# A helical minibinder against CsoR

Our starting design is an 85-residue minibinder that lays its first two helices against a largely helical surface of CsoR, a bacterial copper-sensing transcriptional repressor.

Here is the target: MTRTTDLGQETVDNILKRLRRIEGQVRGLQKMVAEGRPCDEVLTQMTATKKAMEAAATLILHEFLNVCAAEVSEGKVNPKKPEEIATMLKKFI

And here is the starting binder: MSEEEEEDEEEELLALKEKIEYAFEIIRSGDVPYKEIVDEMVDFLKALIAAKSSGVILSKEEYEELLRRFERRIEERRRRRRARQ

Backbone model:
């Protein structure tokens, strides 16, 4: 199975950068709740955090598929790979 | 998990697997650059991820329609590439 470190260092750094931003967003949410901010404002920020997580996940999936597709174009992918990919994607989505 | 839910998941998994196999077949043919096929796969996945994250429950029919759209978009790219040859 492809590992995140197989995606290239630039991609790994990008993923980590996104995750650090999400961490900051969660900390901001904690502060908003503790300060008694309006619930609609908190939920709006929570929605933004959900979308940031989706974007991070999409980045990982995109680069994983690029690695798989490059291998297919070179004739390297085994016949069970489509099932492995489908299984992983179904569990995620 | 009920037997109906298990059957639906198995059918959805098989349908997804078949579309990935089709996409890989097109990549192997060389008809379309593989990055274009990946772009279509990602667009399809973004639609599914967005629906799940927003709490929208896709019916089996809606899921199958997204898979058919994915296949149509790949076929359109292949057709356009062949027409230029």
């Amino acid at each position: 199975m492809t590992r995140t470190t197989d995606l290239g260092q630039e991609t790994v750094d990008n993923i980590l950068k996104r995750l650090r931003r999400i961490e900051g967003q969660v900390r901001g949410l904690q502060k908003m709740v503790a300060e008694g901010r309006p619930c609609d404002e908190v939920l709006t920020q929570m929605t933004a955090t959900k979308k940031a997580m989706e974007a991070a996940a999409t980045l990982i999936l995109h680069e994983f598929l690029n690695v798989c597709a490059a291998e297919v174009s070179e004739g390297k992918v085994n016949p069970k790979k489509p099932e492995e990919i489908a299984t992983m994607l179904k569990k995620f989505i | 998990m009920s037997e109906e839910e298990e059957e639906d998941e198995e059918e959805e998994l098989l349908a997804l697997k078949e579309k990935i196999e089709y996409a890989f077949e097109i990549i192997r043919s060389g008809d379309v650059p593989y990055k274009e096929i990946v772009d279509e796969m990602v667009d399809f996945l973004k639609a599914l991820i967005a629906a799940k994250s927003s709490g929208v429950i896709l019916s089996k029919e809606e899921y199958e329609e997204l898979l058919r759209r994915f296949e149509r978009r790949i076929e359109e790219r292949r057709r356009r590439r062949r027409a230029r040859q």

The binder's first helix runs from target Lys90 past Pro82 to Val72. Its second returns past target Leu65 and His62 toward Phe92 and Ile93. Every structure and outcome I describe is a computational prediction, assessed at the interface rather than measured.

Each candidate makes substitutions in the best binder so far, which I call the parent, and is compared with it.

## Along the two contact helices

The Ile27Arg, Leu48Glu candidate shows greatly reduced predicted binding. In the parent, Ile27 rests against target Ala69, Val72 and Ser73, and Leu48 against target Ile93. The candidate cannot be placed reliably, perhaps because charged groups give up water reluctantly at these mostly nonpolar spots.

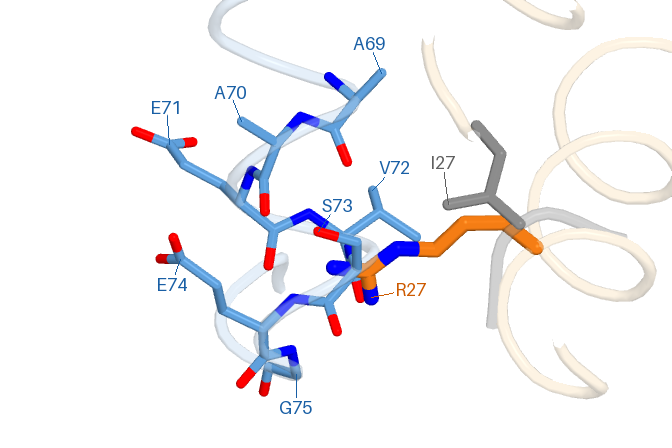
Ile27Arg is overlaid on the parent's pose, with the old side chain gray, the new one orange, and target residues including Ala69, Val72 and Ser73 blue. In every panel, a dashed line is a polar contact in that particular model; only those that persist from model to model count as bonds in the text.

If I had to sum up the prediction for Leu16Asn with Ser54Tyr, it'd be far worse. Leu16 lies against target Ala86, Leu89 and Lys90, whereas asparagine only grazes Ala86. The new loop tyrosine just brushes target Lys51. I suspect the lost hydrophobic packing matters most.

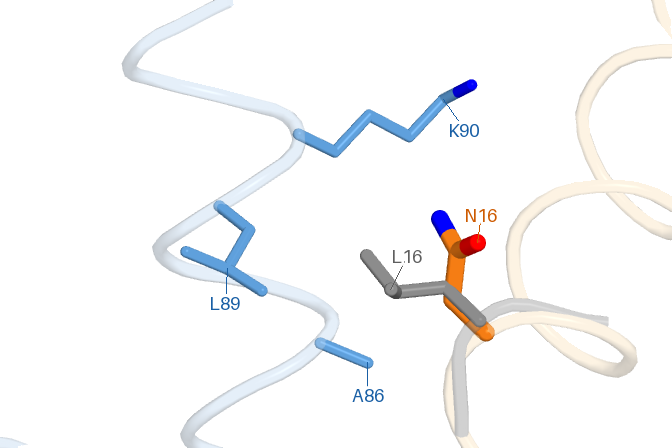
Leu16Asn appears beside target Ala86, Leu89 and Lys90.

Next come Leu13Tyr, Val38Leu and Val42Asn, and the computed verdict is strongly destabilizing for binding. All three keep their partners, with Tyr13 adding target Thr87 and Leu38 adding target Ala69. But other contacts disappear, including binder Leu45 against target Leu89, so the helices may sit less well overall.

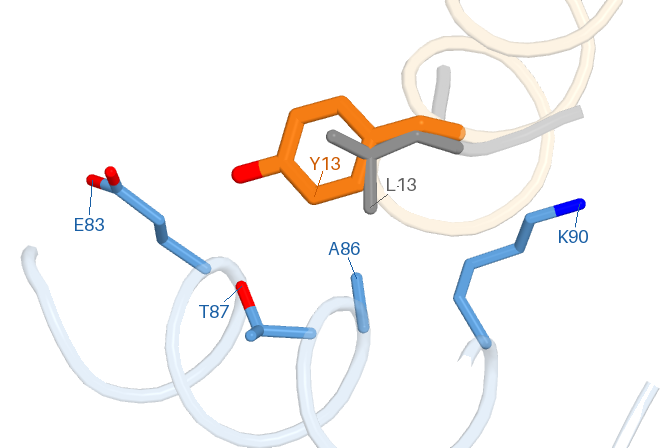
Leu13Tyr is shown with target Ala86, Thr87 and Lys90.

The Leu16Tyr, Phe24His, Val38Tyr candidate shows much weaker modelled binding. In the parent, these positions cover target Leu89, Val72 and Leu65 respectively, among others. Two bulky tyrosines might crowd the interface, though there is no trustworthy pose to check.

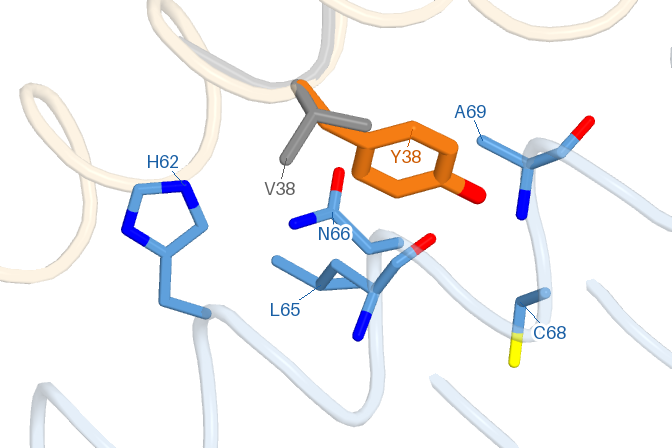
Val38Tyr is overlaid on the parent's pose near target Leu65 and Asn66.

My summary of Phe24Tyr with Ile49Tyr is far worse, by prediction. The parent's Phe24 touches target Val72, Lys81, Pro82 and Ile85, and its Ile49 touches target Glu54 and Phe92. Both substitutions add size and a hydroxyl, but the resulting arrangement is too uncertain to blame either.

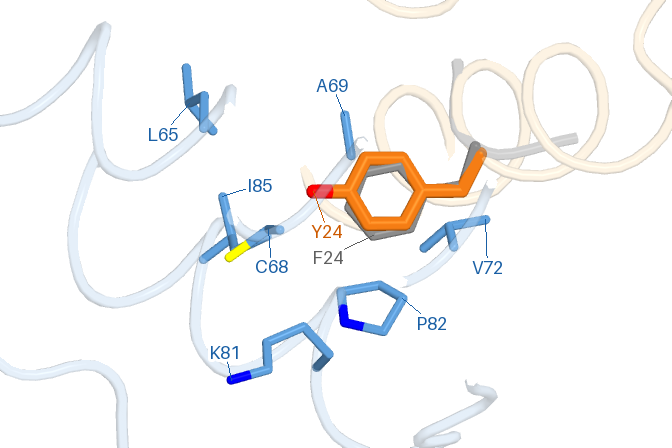
Phe24Tyr sits among target Val72, Lys81, Pro82 and Ile85.

For Phe24Met, Arg28Ala and Lys46Met, the predicted verdict is destabilizing. Met24 keeps only target Val72 from the ring's former neighbors, and Ala28 hardly reaches that valine, which arginine contacted. Met46 still meets target Thr58. Thinner packing around the valine may contribute, though the substitutions aren't separated.

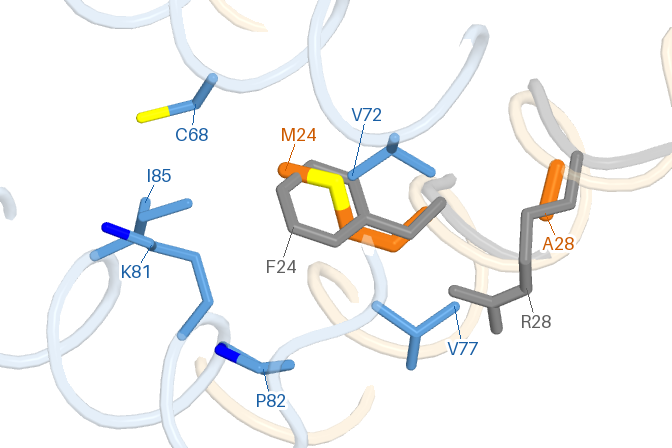
Phe24Met and Arg28Ala appear with target Val72, Pro82 and Ile85.

The Tyr34Ser, Val42His, Ile49Val candidate shows sharply reduced predicted binding. The parent's Tyr34 spreads over target Ala69, Ala70 and Ser73, while its Val42 meets target His62. No dependable complex emerges. Serine could hardly cover what the ring covers, which is one possible cause.

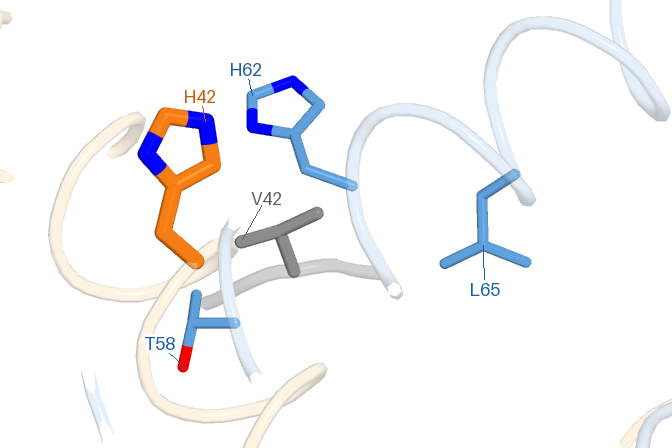
Val42His is overlaid on the parent's pose near target Thr58, His62 and Leu65.

In a word, the prediction for Phe24Tyr, Arg28Tyr and Lys52Ile is worse. Position 24 loses target Pro82, position 28 moves from target Val72 to Gly75 and Val77, and Ile52 settles against target Ile93, which lysine only skimmed. That mixed exchange doesn't clearly explain the decline.

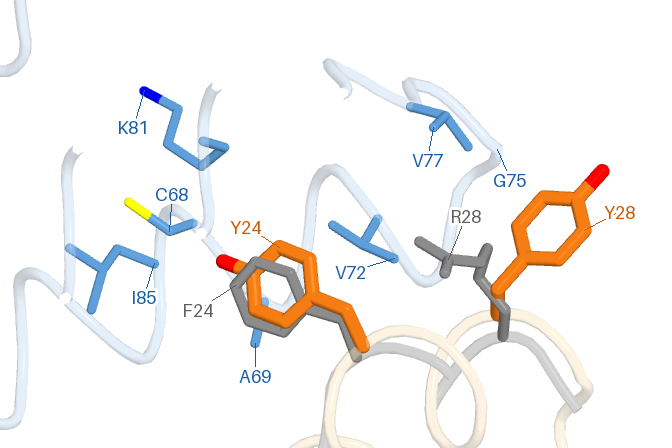
Phe24Tyr and Arg28Tyr are drawn with target Val72, Gly75 and Val77.

Now take Lys17Ala with Met41Val, where the computed verdict is roughly neutral. Ala17 gives up target Pro82 but keeps Glu83, and Val41 still reaches target Leu65. Binder Asp39 gains a hydrogen bond to target His62. The shorter pair seems tolerated, but the starting design remains the parent.

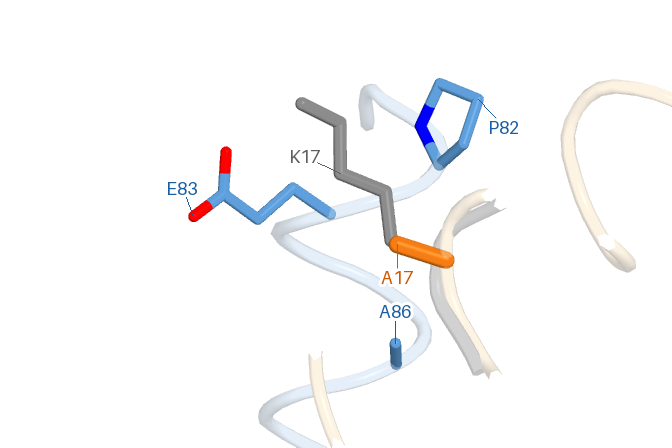
Lys17Ala is shown beside target Pro82, Glu83 and Ala86.

The Ile20Tyr, Val38Ser, Tyr63Val candidate shows far poorer modelled binding. The parent's Ile20 nestles against target Pro82, Ile85 and Ala86, and its Val38 against target Leu65 and Asn66; its Tyr63 is peripheral. Without a reliable pose, I can only suggest that Tyr20 overfills one site while Ser38 removes nonpolar surface from another.

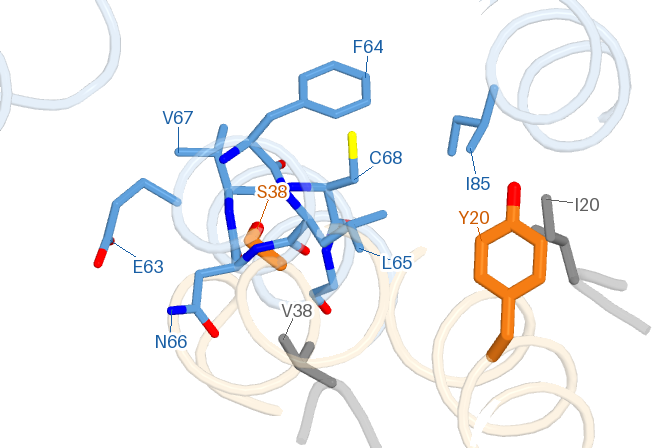
Ile20Tyr and Val38Ser are overlaid on the parent's pose near target Leu65, Asn66 and Ile85.

## Around target Lys90 and Ile93, and across to Ala69

If I had to sum up Glu12Gln, Glu21Gln and Tyr34Leu, I'd say predicted to be far worse. Glutamine cannot reproduce Glu12's salt bridge to target Lys90, and leucine lacks the flat ring that covers target Ala69 and Ala70. Either could matter, but this candidate's placement is uncertain.

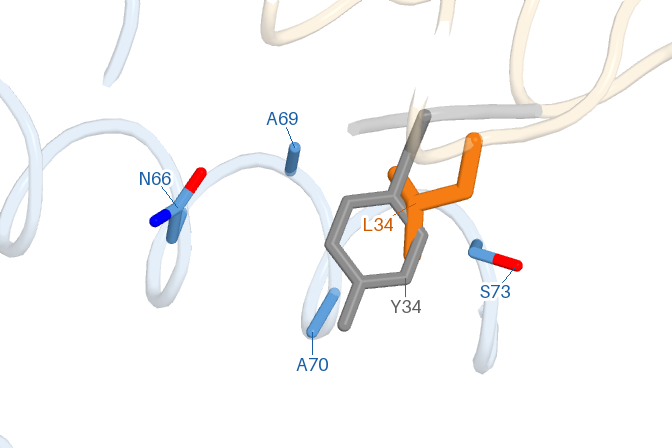
Tyr34Leu appears with target Ala69, Ala70 and Ser73.

The substitutions here are Glu12Arg and Leu45Phe, and the modelled verdict is destabilizing. Phe45 extends beyond target Leu89 to Leu61, Leu65 and Ile85. Arg12 loses the salt bridge to target Lys90, as you'd expect from reversing a charge, although binder Glu9 forms one instead. The broader packing doesn't make this pair an improvement.

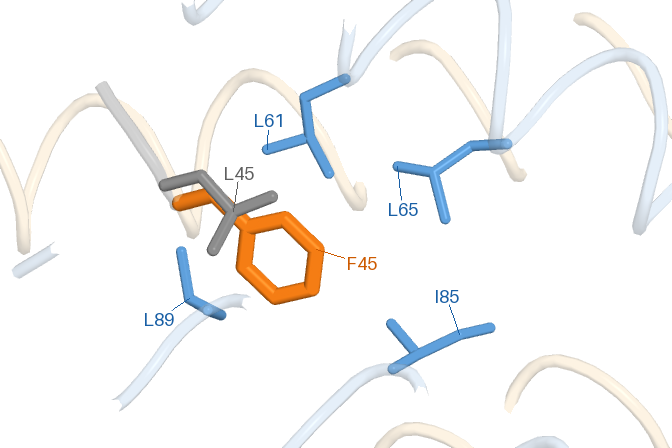
Leu45Phe is drawn among target Leu61, Leu65, Ile85 and Leu89.

The Leu48Tyr, Lys52Asp candidate shows greatly reduced computed binding. Tyrosine touches target Ile93 just as leucine does, and aspartate loses only lysine's glancing contact with that same residue. These small differences don't account for so large a drop.

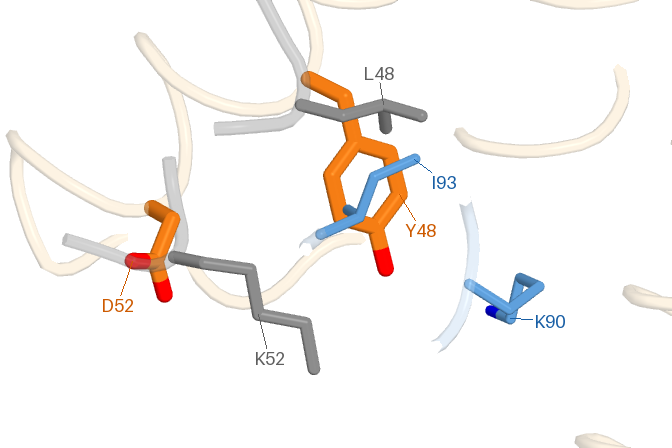
Leu48Tyr and Lys52Asp appear near target Lys90 and Ile93.

My short description of Glu12Lys, Phe24Glu and Tyr34Phe is far worse in predicted binding. Lys12 would face target Lys90 with a like charge where the parent has a salt bridge. Repulsion is plausible, but no convincing pose is found, and the other substitutions may contribute.

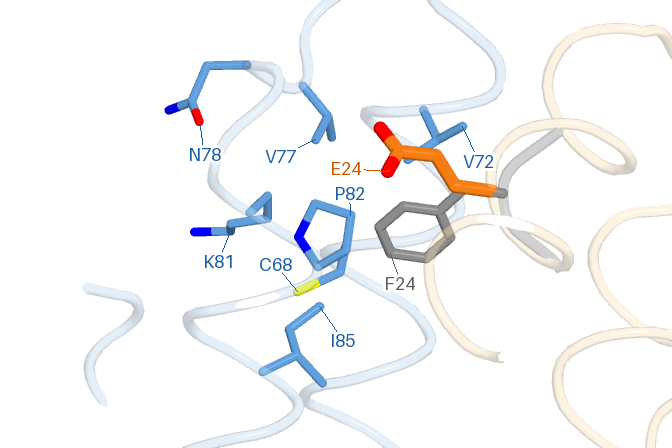
Phe24Glu is overlaid on the parent's pose near target Val72, Lys81 and Ile85.

For Ile20Val with Ile49Lys, the predicted verdict is stabilizing. Val20 keeps target Pro82 and Ile85 while releasing Ala86. Lys49 retains target Glu54 and Phe92, adds Ile93, and hydrogen bonds to the Phe92 backbone. Lysine may suit this spot because its carbon chain can pack while its tip donates a hydrogen bond.

Elsewhere, binder Glu9 gains a salt bridge to target Lys90, and binder Ser53 loses its hydrogen bond to target Glu54. I can't credit either substitution alone, and both go forward in the new parent.

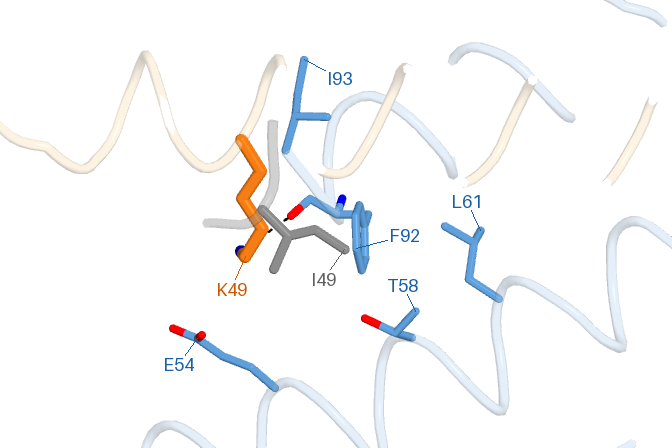
Ile49Lys is shown with target Glu54, Phe92 and Ile93.

The Lys17Tyr, Tyr34Phe, Leu48Tyr candidate shows reduced predicted binding relative to that parent. Tyr17 gives up lysine's salt bridge to target Glu83, Phe34 loses target Ser73, and Tyr48 stays on target Ile93. The bridge from binder Glu12 to target Lys90 also goes, so lost polar interactions are a reasonable explanation.

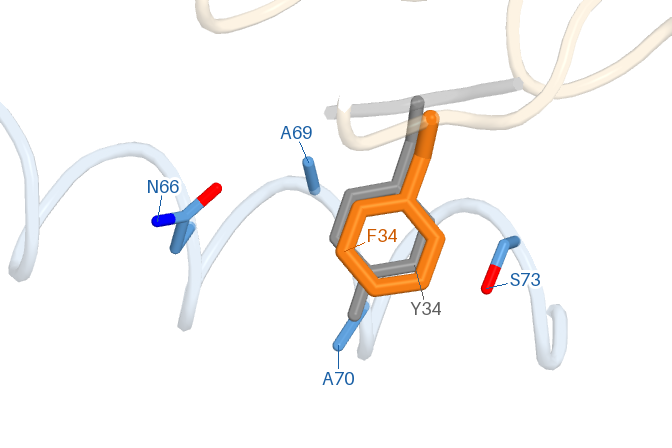
Tyr34Phe sits beside target Ala69, Ala70 and Ser73.

Summing up Glu9Tyr, Asp39Tyr and Leu45Ser, the prediction is far worse. In the parent, Glu9 pairs with target Lys90, Asp39 hydrogen bonds to target His62, and Leu45 lies against target Leu89, Phe92 and Ile93. The candidate has no credible placement, possibly because polar and hydrophobic anchors are removed together.

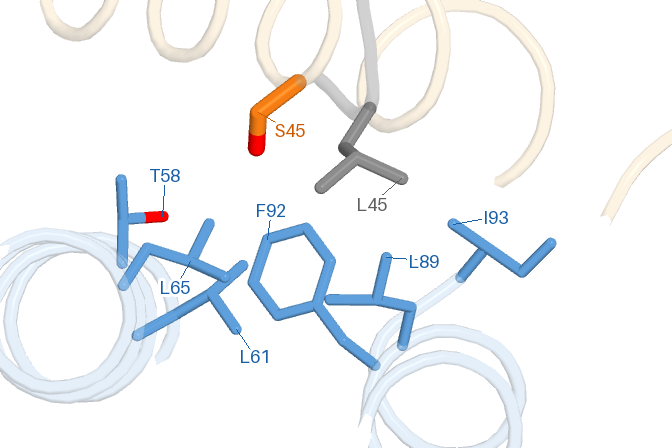
Leu45Ser is overlaid on the parent's pose near target Leu89, Phe92 and Ile93.

## The first helix, from target Ala86 to Val72

Consider Leu13Tyr, Phe24Asp and Ser59Thr, for which the computed verdict is stabilizing. Tyr13 keeps target Ala86 but loses Lys90, against which binder Glu12 now packs. Asp24 keeps target Val72 while losing Pro82 and Ile85, and loop position 59 has no lasting target contact before or after.

The contacts don't explain the gain, but they do show that the ring at binder position 24 is dispensable in this setting. All three substitutions pass into the new parent.

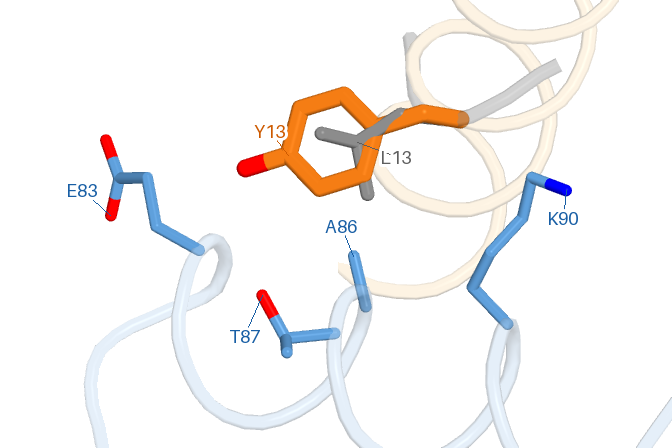
Leu13Tyr appears with target Glu83, Ala86, Thr87 and Lys90.

The Val20Leu, Arg28Lys candidate shows much weaker predicted binding. The parent's Val20 contacts target Pro82 and Ile85, and its Arg28 contacts target Val72. Both substitutions look conservative, yet the complex cannot be modelled with confidence. Leucine branches farther from the backbone than valine or isoleucine, so shape may matter, though I can't exclude the lysine.

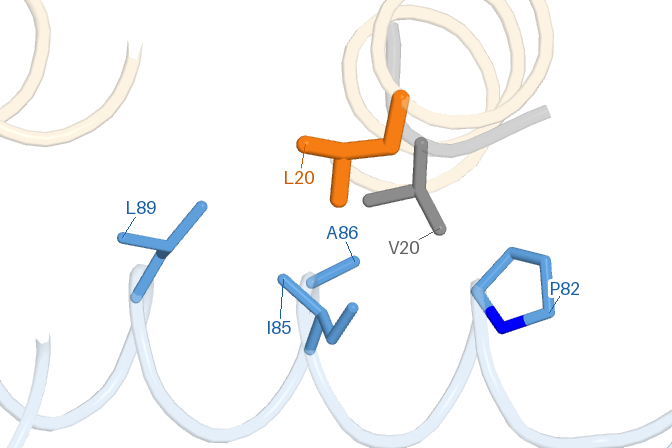
Val20Leu is drawn with target Pro82, Ile85, Ala86 and Leu89.

## The whole interface

The best design overall carries Leu13Tyr, Ile20Val, Phe24Asp, Ile49Lys and Ser59Thr. It is predicted to bind better than the start, with a confidently modelled interface.

Here is its sequence: MSEEEEEDEEEEYLALKEKVEYADEIIRSGDVPYKEIVDEMVDFLKALKAAKSSGVILTKEEYEELLRRFERRIEERRRRRRARQ

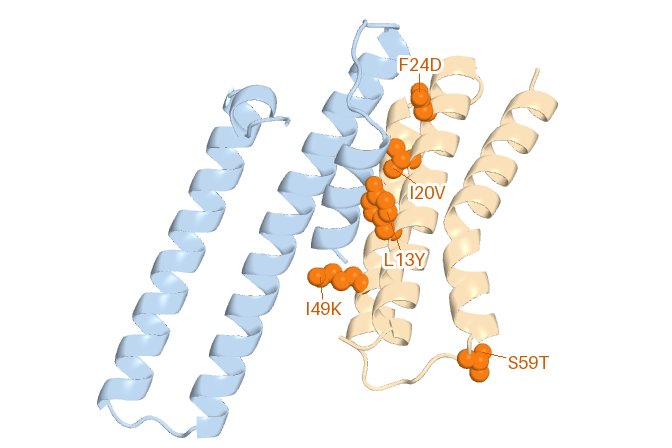
The final complex has the target in pale blue and the binder in pale orange, with side chains that differ from the start as orange spheres.

So what does this target want? Every candidate combines substitutions, so these lessons are inferences. The predictions favor an aliphatic strip on the binder: Leu16 and Leu45 around target Leu89, Ile27 by target Val72, Val38 on target Leu65, and Leu48 on target Ile93. They favor a compact, beta-branched residue such as valine at binder position 20, and keeping Tyr34 over target Ala69, Ala70 and Ser73.

Around that strip, they favor complementary polar groups: binder Glu9 and Glu12 facing target Lys90, binder Lys17 facing target Glu83, binder Asp39 at target His62, and binder Lys49 reaching the backbone of target Phe92. Binder position 24 need not be aromatic.

They argue against a positive charge at binder position 12, and against putting charged, small polar or bulky aromatic residues into the aliphatic strip, even when a larger side chain touches more of the target.